# Fitting a minibinder to a bacterial NUDIX hydrolase

The binder covers a surface of this bacterial NUDIX hydrolase where a strand lies beside the helices at the end of the chain. Aromatic rings and methionines make much of the patch oily, while acidic side chains and backbone groups offer polar partners.

Target sequence: MQAVEETMPIHRVRAILLTDEGKVLFIKRVKPHKQDPYWVAPGGGVEDYDKSLHDALARELAEELGAEYEILFDAFTLEHHKGGKDLIEHFFVCRLHDYDISLRTGPEFDDPSRGEFVPDAVDLTEDAIESINIKTEELRDWLIANLHMLRMLQQMR

The starting binder, 67 residues forming three helices: MEPVEKLSEEEIEEIAERVLGVAGNNEAAIEKQIQALEVMIRRAAGNEEMRENLEAILRAALRIVGR

Backbone model:
């Protein structure tokens, strides 16, 4: 009997980090020998030892940014198929209180072949969002469609 | 620092639909987004205009899901 095991999707978590100053914090990627940088929401893959999506996000943001933040609500999910696997990316709207990249611990930050991982706070405006190469287009489109809500939420104290 | 704007009824309805959109028809996911709105309302207690916006959004979300 040929058992066709159901492929388990790969889960990733991503934070839409709203700052107190009307901005959203991305990681700007500058790769060696690449002409154009691109911007991604901070986050990464869920690991087997993570207890929940929220725990995975906390781990990733600690590794990437040393961030102090809180999750406000689920933004959207992005499901796509790549490399023979189903990928599910979970986006969370978050309020960023502080970050400190001197606390970074991820191994990719010490590997020159991976290029640079630069925190870059971008104005939460249509013009600013459209002016940069955000990966993916779905995130860019979601941000633009929700600008008014997001700007209101940034004023929470 | 920008002032908190009072939302129009149209904006309130649109935001409520977007907050619920991730949940689709999943009852547990709907409840999670509603609970998130309730938590945000409690956190906004010191900002009356923000609280009023969030409460209006919650009321709209409850209408959309039939509560």
């Amino acid at each position: 009997m040929q058992a066709v095991e159901e492929t388990m999707p790969i889960h990733r978590v991503r934070a839409i980090l709203l700052t107190d100053e009307g901005k959203v914090l991305f990681i700007k990627r500058v790769k060696p020998h690449k002409q154009d940088p691109y911007w991604v929401a901070p986050g990464g893959g869920v690991e087997d030892y993570d207890k929940s999506l929220h725990d995975a996000l906390a781990r990733e943001l600690a590794e990437e940014l040393g961030a102090e933040y809180e999750i406000l609500f689920d933004a959207f999910t992005l499901e796509h198929h790549k490399g023979g696997k189903d990928l599910i990316e979970h986006f969370f709207v978050c309020r960023l209180h502080d970050y400190d990249i001197s606390l970074r611990t991820g191994p990719e930050f010490d590997d020159p072949s991976r290029g640079e991982f630069v925190p870059d706070a971008v104005d939460l405006t249509e013009d600013a969002i459209e002016s940069i190469n955000i990966k993916t287009e779905e995130l860019r489109d979601w941000l633009i469609a929700n600008l008014h809500m997001l700007r209101m939420l940034q004023q929470m104290r | 620092m920008e002032p908190v704007e009072k939302l129009s009824e149209e904006e309130i309805e649109e935001i409520a639909e977007r907050v619920l959109g991730v949940a689709g028809n999943n009852e547990a996911a709907i409840e999670k987004q509603i609970q998130a709105l309730e938590v945000m309302i409690r956190r906004a207690a010191g900002n009356e205009e923000m609280r009023e916006n969030l409460e209006a959004i919650l009321r709209a979300a409850l209408r959309i899901v039939g509560r």

All structures and binding effects described here are predictions, not experimental observations. Each step alters the template, meaning the best design so far, and is compared with it. Substitutions are always in the binder.

## 1. Tyrosine in place of Arg18

Arg18, in helix 1, rests against the target's Ala145 and hydrogen-bonds to its backbone. With tyrosine here, the design ranks far lower and is dropped. No reliable bound arrangement emerges, perhaps because a rigid, neutral ring cannot replace arginine's flexible reach and charge.

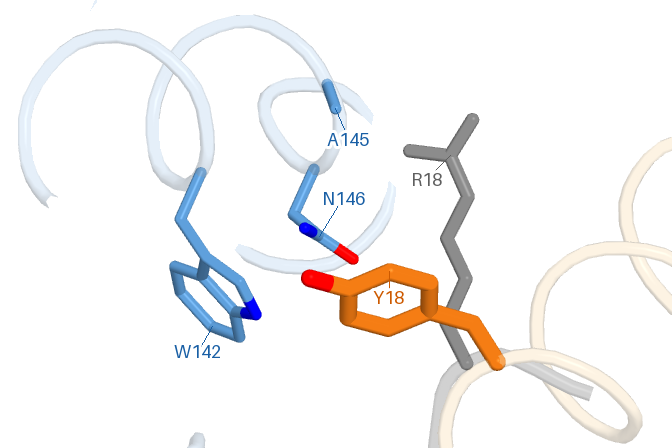
Tyrosine (orange) in place of Arg18 (gray), overlaid on the earlier pose beside target Trp142, Ala145 and Asn146 (blue). Only one of the repeated predictions is pictured each time, with dashes for its possible hydrogen bonds; the text follows the consensus of the predictions, so the two can differ.

## 2. Phenylalanine in place of Leu7, serine in place of Val22, valine in place of Leu54

Leu7, in the opening loop, touches target His148 and Met152. Val22 in helix 1 lies on the target's strand, and Leu54 in helix 3 grazes target Met152, Leu153 and Met156. The variant is a far poorer predicted binder and cannot be placed with confidence. Lost hydrophobic contact may contribute, but no single substitution can be blamed.

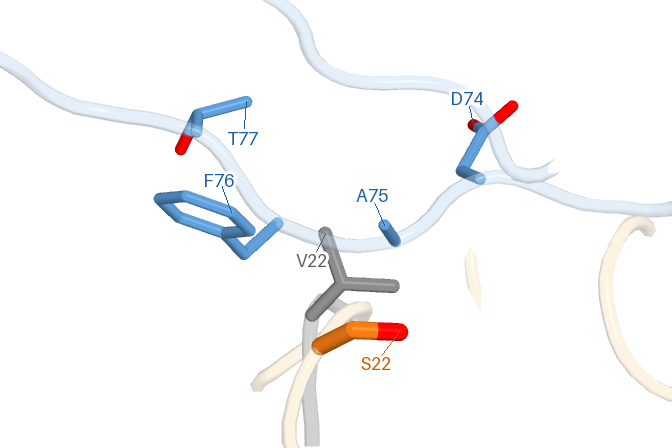
Serine in place of Val22, overlaid on the earlier pose beside target Asp74, Ala75 and Phe76.

## 3. Threonine in place of Asn47, tyrosine in place of Ile57

Loop residue Asn47 only brushes target Gln155, as Ile57 in helix 3 does target Met152. The pair ranks far lower, with no dependable pose. Such faint original contacts do not explain the drop.

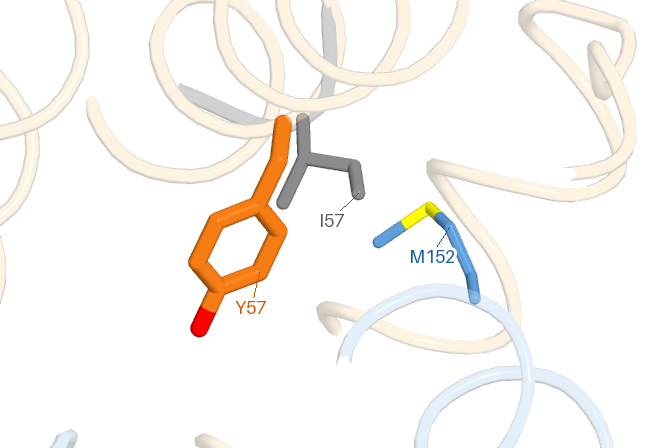
Tyrosine in place of Ile57, overlaid on the earlier pose beside target Met152.

## 4. Phenylalanine in place of Met40

Met40, in helix 2, nestles against target Phe73 and Met156. The substitution gives a far poorer predicted binder, so the starting design remains the template. The variant's placement is uncertain; a flexible chain may fit this oily spot more easily than a stiff ring.

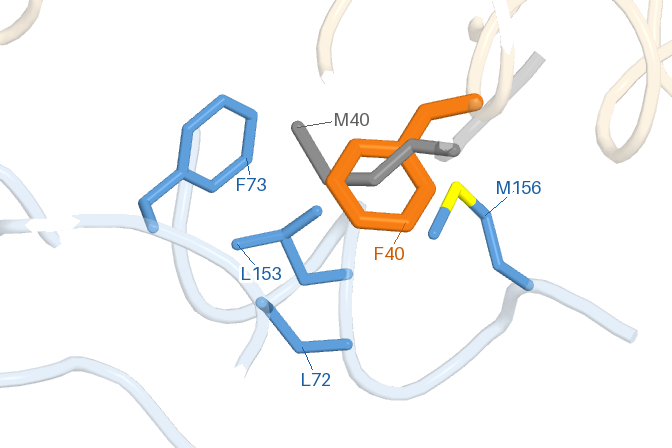
Phenylalanine in place of Met40, with target Phe73, Leu153 and Met156.

## 5. Valine in place of Ala36

Ala36, in helix 2, presents its methyl group to target Phe73. Valine ranks far higher, and this design becomes the template.

Val36 still meets Phe73, but the whole binder shifts. Its Ile15 gains contact with target His148, Val19 reaches target Met149, and Arg18 forms a salt bridge with target Glu126. The opening loop loses its hold on target Gln155. The branched side chain probably fills the space beside the ring better, favoring a new seating, from which the following contacts are described.

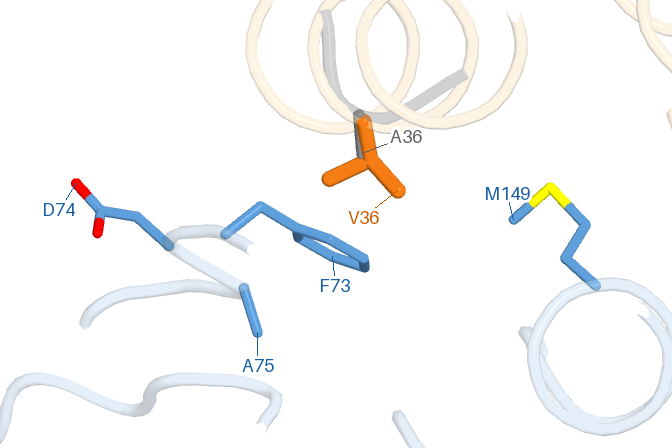
Valine in place of Ala36 near target Phe73 and Met149, with the earlier binder overlaid on the variant's pose.

## 6. Histidine in place of Lys32, alanine in place of Gln33, leucine in place of Met40

All three lie in helix 2. Lys32 hydrogen-bonds to the backbone of target Asp74, Gln33 bonds to target Trp142 and Asn146, and Met40 touches target Phe73, Met149 and Leu153. The combination ranks far lower and lacks a credible pose. Alanine cannot make glutamine's hydrogen bonds, a plausible cost, though the other substitutions may matter too.

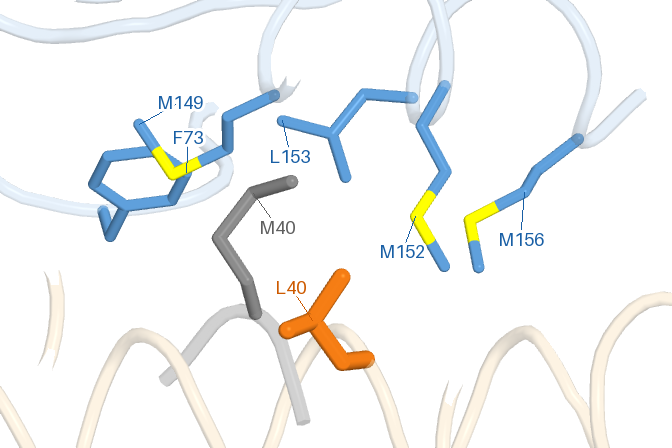
Leucine in place of Met40, with target Phe73, Met149 and Leu153.

## 7. Isoleucine in place of Glu2, valine in place of Ile15

Glu2, in the opening loop, now has no lasting target contact, while Ile15 in helix 1 leans on target His148. This is a poorer predicted binder, and the template stands. Ile2 skims target Gln155 and Val15 still meets His148. The shorter valine may fit less snugly, but the contacts show no clear cause.

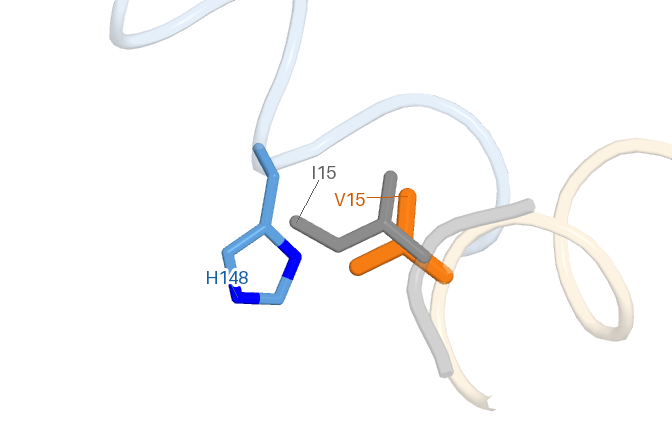
Valine in place of Ile15, with target His148.

## 8. Glutamate in place of Arg42, tyrosine in place of Asn47

Neither Arg42 in helix 2 nor Asn47 in the following loop steadily touches the target. The design ranks higher, and both substitutions join the template.

Tyr47 lies against target Met156 and hydrogen-bonds to the backbone of target Arg157, while the binder's Met50 gains contact with target Gln155. Tyrosine's broad ring and polar tip plausibly suit this end of the target. Glu42 finds no partner there, though an indirect contribution remains possible.

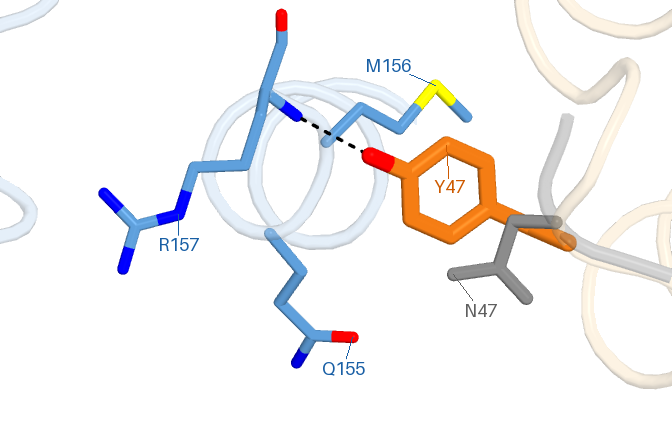
Tyrosine in place of Asn47, with target Gln155, Met156 and Arg157.

## 9. Leucine in place of Ala23, glycine in place of Tyr47, isoleucine in place of Met50

Ala23 in helix 1 has no stable target contact, Tyr47 holds the target's tail, and Met50 in helix 3 touches target Met152, Gln155 and Met156. The result is a far poorer predicted binder and is discarded.

Leu23 adds no contact, Gly47 scarcely reaches Met156, and Ile50 loses Gln155. The binder's Lys32 also lets go of target Asp74. Removing the tyrosine ring is a likely cost, though it is not tested alone.

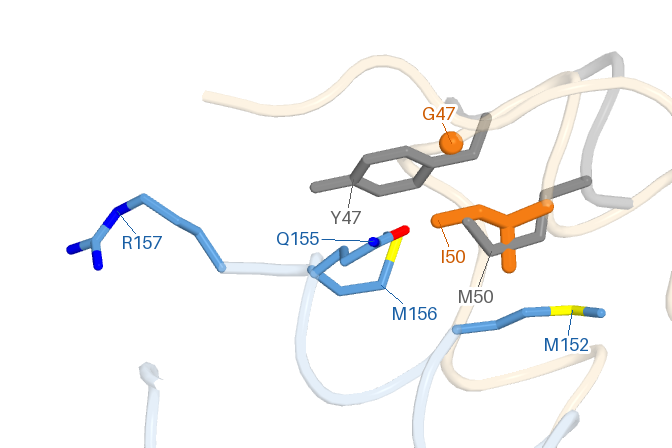
Isoleucine in place of Met50 and glycine in place of Tyr47, with target Met152, Gln155, Met156 and Arg157.

## 10. Histidine in place of Arg18, arginine in place of Val22, phenylalanine in place of Met40

Arg18 pairs with target Glu126, Val22 sits on target Asp141, Trp142 and Ala145, and Met40 meets target Met149, Met152 and Leu153. Together the substitutions rank lower.

His18 trades the salt bridge for a hydrogen bond to the backbone of target Ile144, Arg22 pairs with Asp141, and Phe40 spreads across the oily patch. Meanwhile the binder's Lys32 leaves the strand. The new contacts apparently fail to repay what is lost.

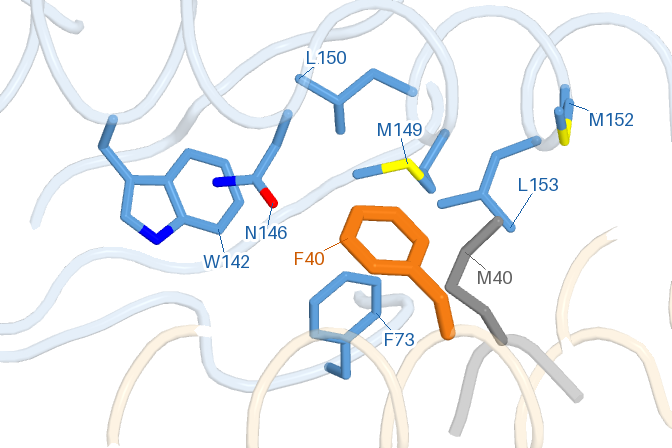
Phenylalanine in place of Met40, with target Phe73, Asn146, Met149, Leu150 and Leu153.

## 11. Serine in place of Glu2, tyrosine in place of Val4, tyrosine in place of Val22

Loop residues Glu2 and Val4 graze target Gln155, while Val22 touches target Asp141, Trp142 and Ala145. The variant is a poorer predicted binder, so the template from step 8 stays.

Ser2 has no steady partner, Tyr4 hydrogen-bonds to Gln155's backbone, and Tyr22 keeps valine's neighbors. The binder's Lys32 loses its hydrogen bond and Met50 loses Gln155, which may outweigh the loop's gains.

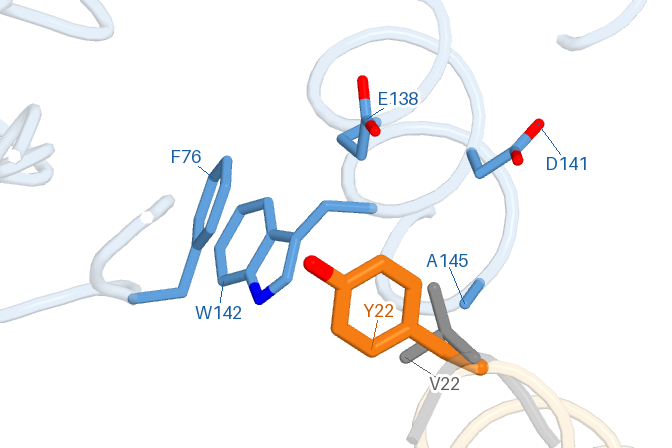
Tyrosine in place of Val22, with target Asp141, Trp142 and Ala145.

## 12. Arginine in place of Met1, glutamine in place of Lys32, isoleucine in place of Met50

Met1 has no lasting target contact, Lys32 bonds to the backbone of target Asp74, and Met50 touches target Met152, Gln155 and Met156. A better predicted binder results, and all three substitutions are carried forward.

Gln32 hydrogen-bonds to the backbone of target Ala75 and lies against target Phe76. Arg1 stays free, Ile50 keeps methionine's partners, and Tyr47 moves its hydrogen bond to Met156's backbone. A neutral amide may suit the strand better than lysine, but the credit cannot be divided. Isoleucine's presence here also suggests it was not the main problem in step 9.

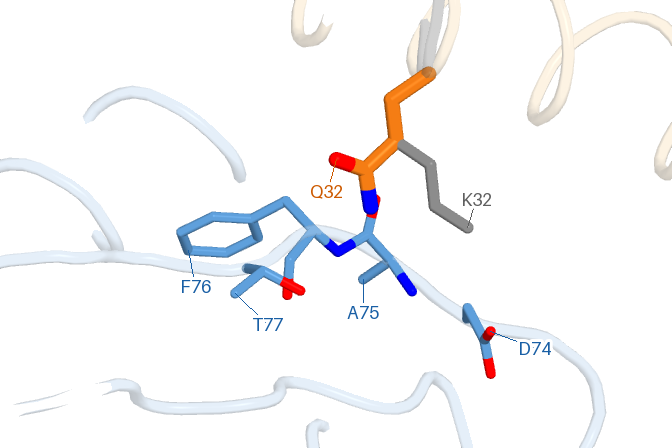
Glutamine in place of Lys32, with target Asp74, Ala75 and Phe76.

## 13. Methionine in place of Arg43, valine in place of Ile50

Arg43, in helix 2, touches target Leu72 and bonds to its backbone; Ile50 meets target Met152, Gln155 and Met156. The ranking is about the same, and the template is kept. Met43 contacts target Leu72, Phe73 and Leu153, while Val50 loses Gln155. Added hydrophobic contact may offset the hydrogen bonds lost at binder positions 43 and 32.

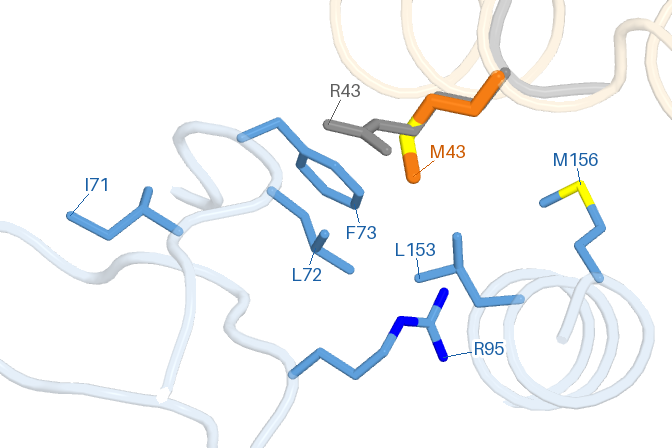
Methionine in place of Arg43, with target Leu72, Phe73 and Leu153.

## 14. Glutamate in place of Arg51

Arg51, in helix 3, makes no persistent contact with the target. Reversing its charge gives a poorer predicted binder. Glu51 has no target partner either, yet the binder's Gln32 loses its hydrogen bond to the strand. The effect seems indirect, and the local contacts do not explain it.

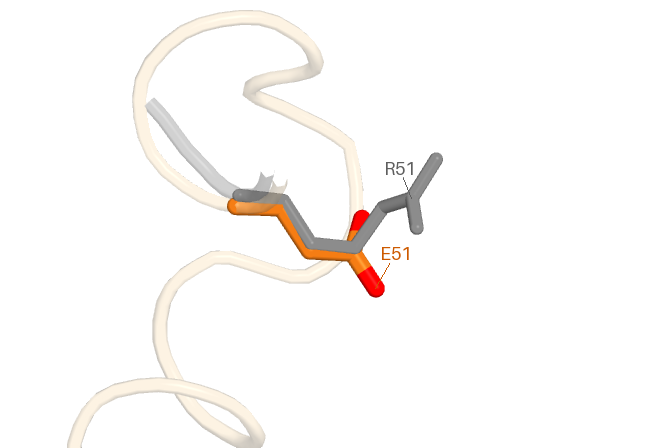
Glutamate in place of Arg51, with no target residue near enough to draw.

## 15. Proline in place of Ala28, leucine in place of Arg43

Ala28, early in helix 2, lacks a steady target partner, whereas Arg43 bonds to the backbone of target Leu72. The variant ranks about level with the template and is not adopted. Pro28 stays off the interface, Leu43 meets target Phe73, and the binder's Ala44 reaches target Met156. Again, nonpolar contact may compensate for a hydrogen bond.

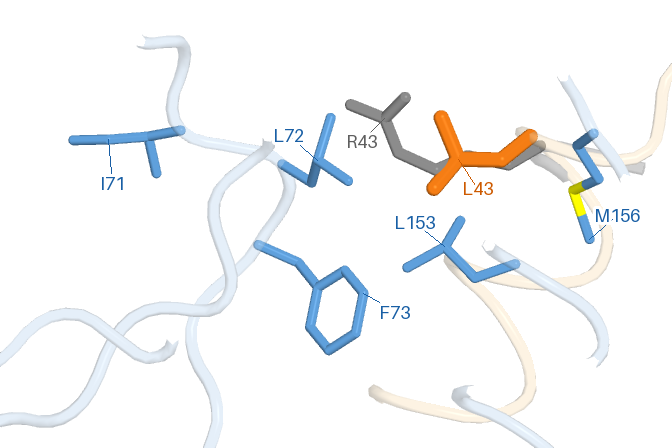
Leucine in place of Arg43, with target Leu72, Phe73 and Met156.

## 16. Phenylalanine in place of Leu54

From helix 3, Leu54 rests on target Met149 and Met152. Phenylalanine leaves the ranking essentially unchanged, so leucine stays. The ring also reaches target His148, but the binder's Val19 and Val36 lose Met149 and Gln32 loses its hydrogen bond. The extra bulk seems merely to redistribute contact.

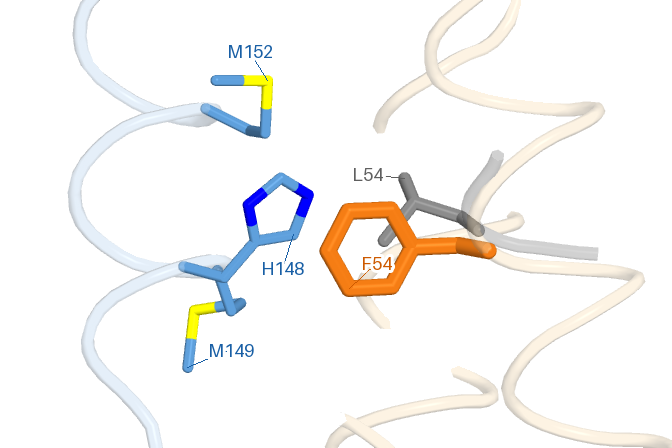
Phenylalanine in place of Leu54, with target His148, Met149 and Met152.

## What this target wants from a binder

The best design comes from step 12 and is a far better predicted binder than the start. It carries Arg1, Gln32, Val36, Glu42, Tyr47 and Ile50.

Final sequence: REPVEKLSEEEIEEIAERVLGVAGNNEAAIEQQIQVLEVMIERAAGYEEIRENLEAILRAALRIVGR

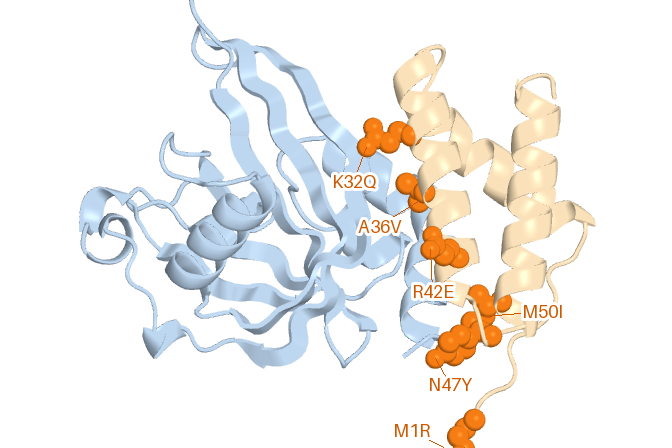
The final complex, with the target pale blue, the binder pale orange and side chains that differ from the start as orange spheres.

The predictions favor a hydrophobic center, with binder Val19, Val36, Leu37, Val39, Met40, Ile50 and Leu54 covering target Phe73, Met149, Met152, Leu153 and Met156. Valine at position 36 is the only gain traced to a single substitution. Binder Ile15 and Val22 extend this aliphatic surface along the target's helices.

Around the rim, the favored design pairs Arg18 with target Glu126, uses the amides of Gln32 and Gln33 for hydrogen bonds, and lays Tyr47 against the target's tail. Binder position 43 appears to accept arginine or a nonpolar chain, and position 54 tolerates an aromatic ring.

The predictions disfavor rings at binder positions 18 and 40, and glutamate at 51. Less certainly, because these came in combinations, they argue against replacing Val22, shortening Ile15, or stripping the side chains from Gln33 and Tyr47. Above all, they favor adding contacts without giving up those already in place.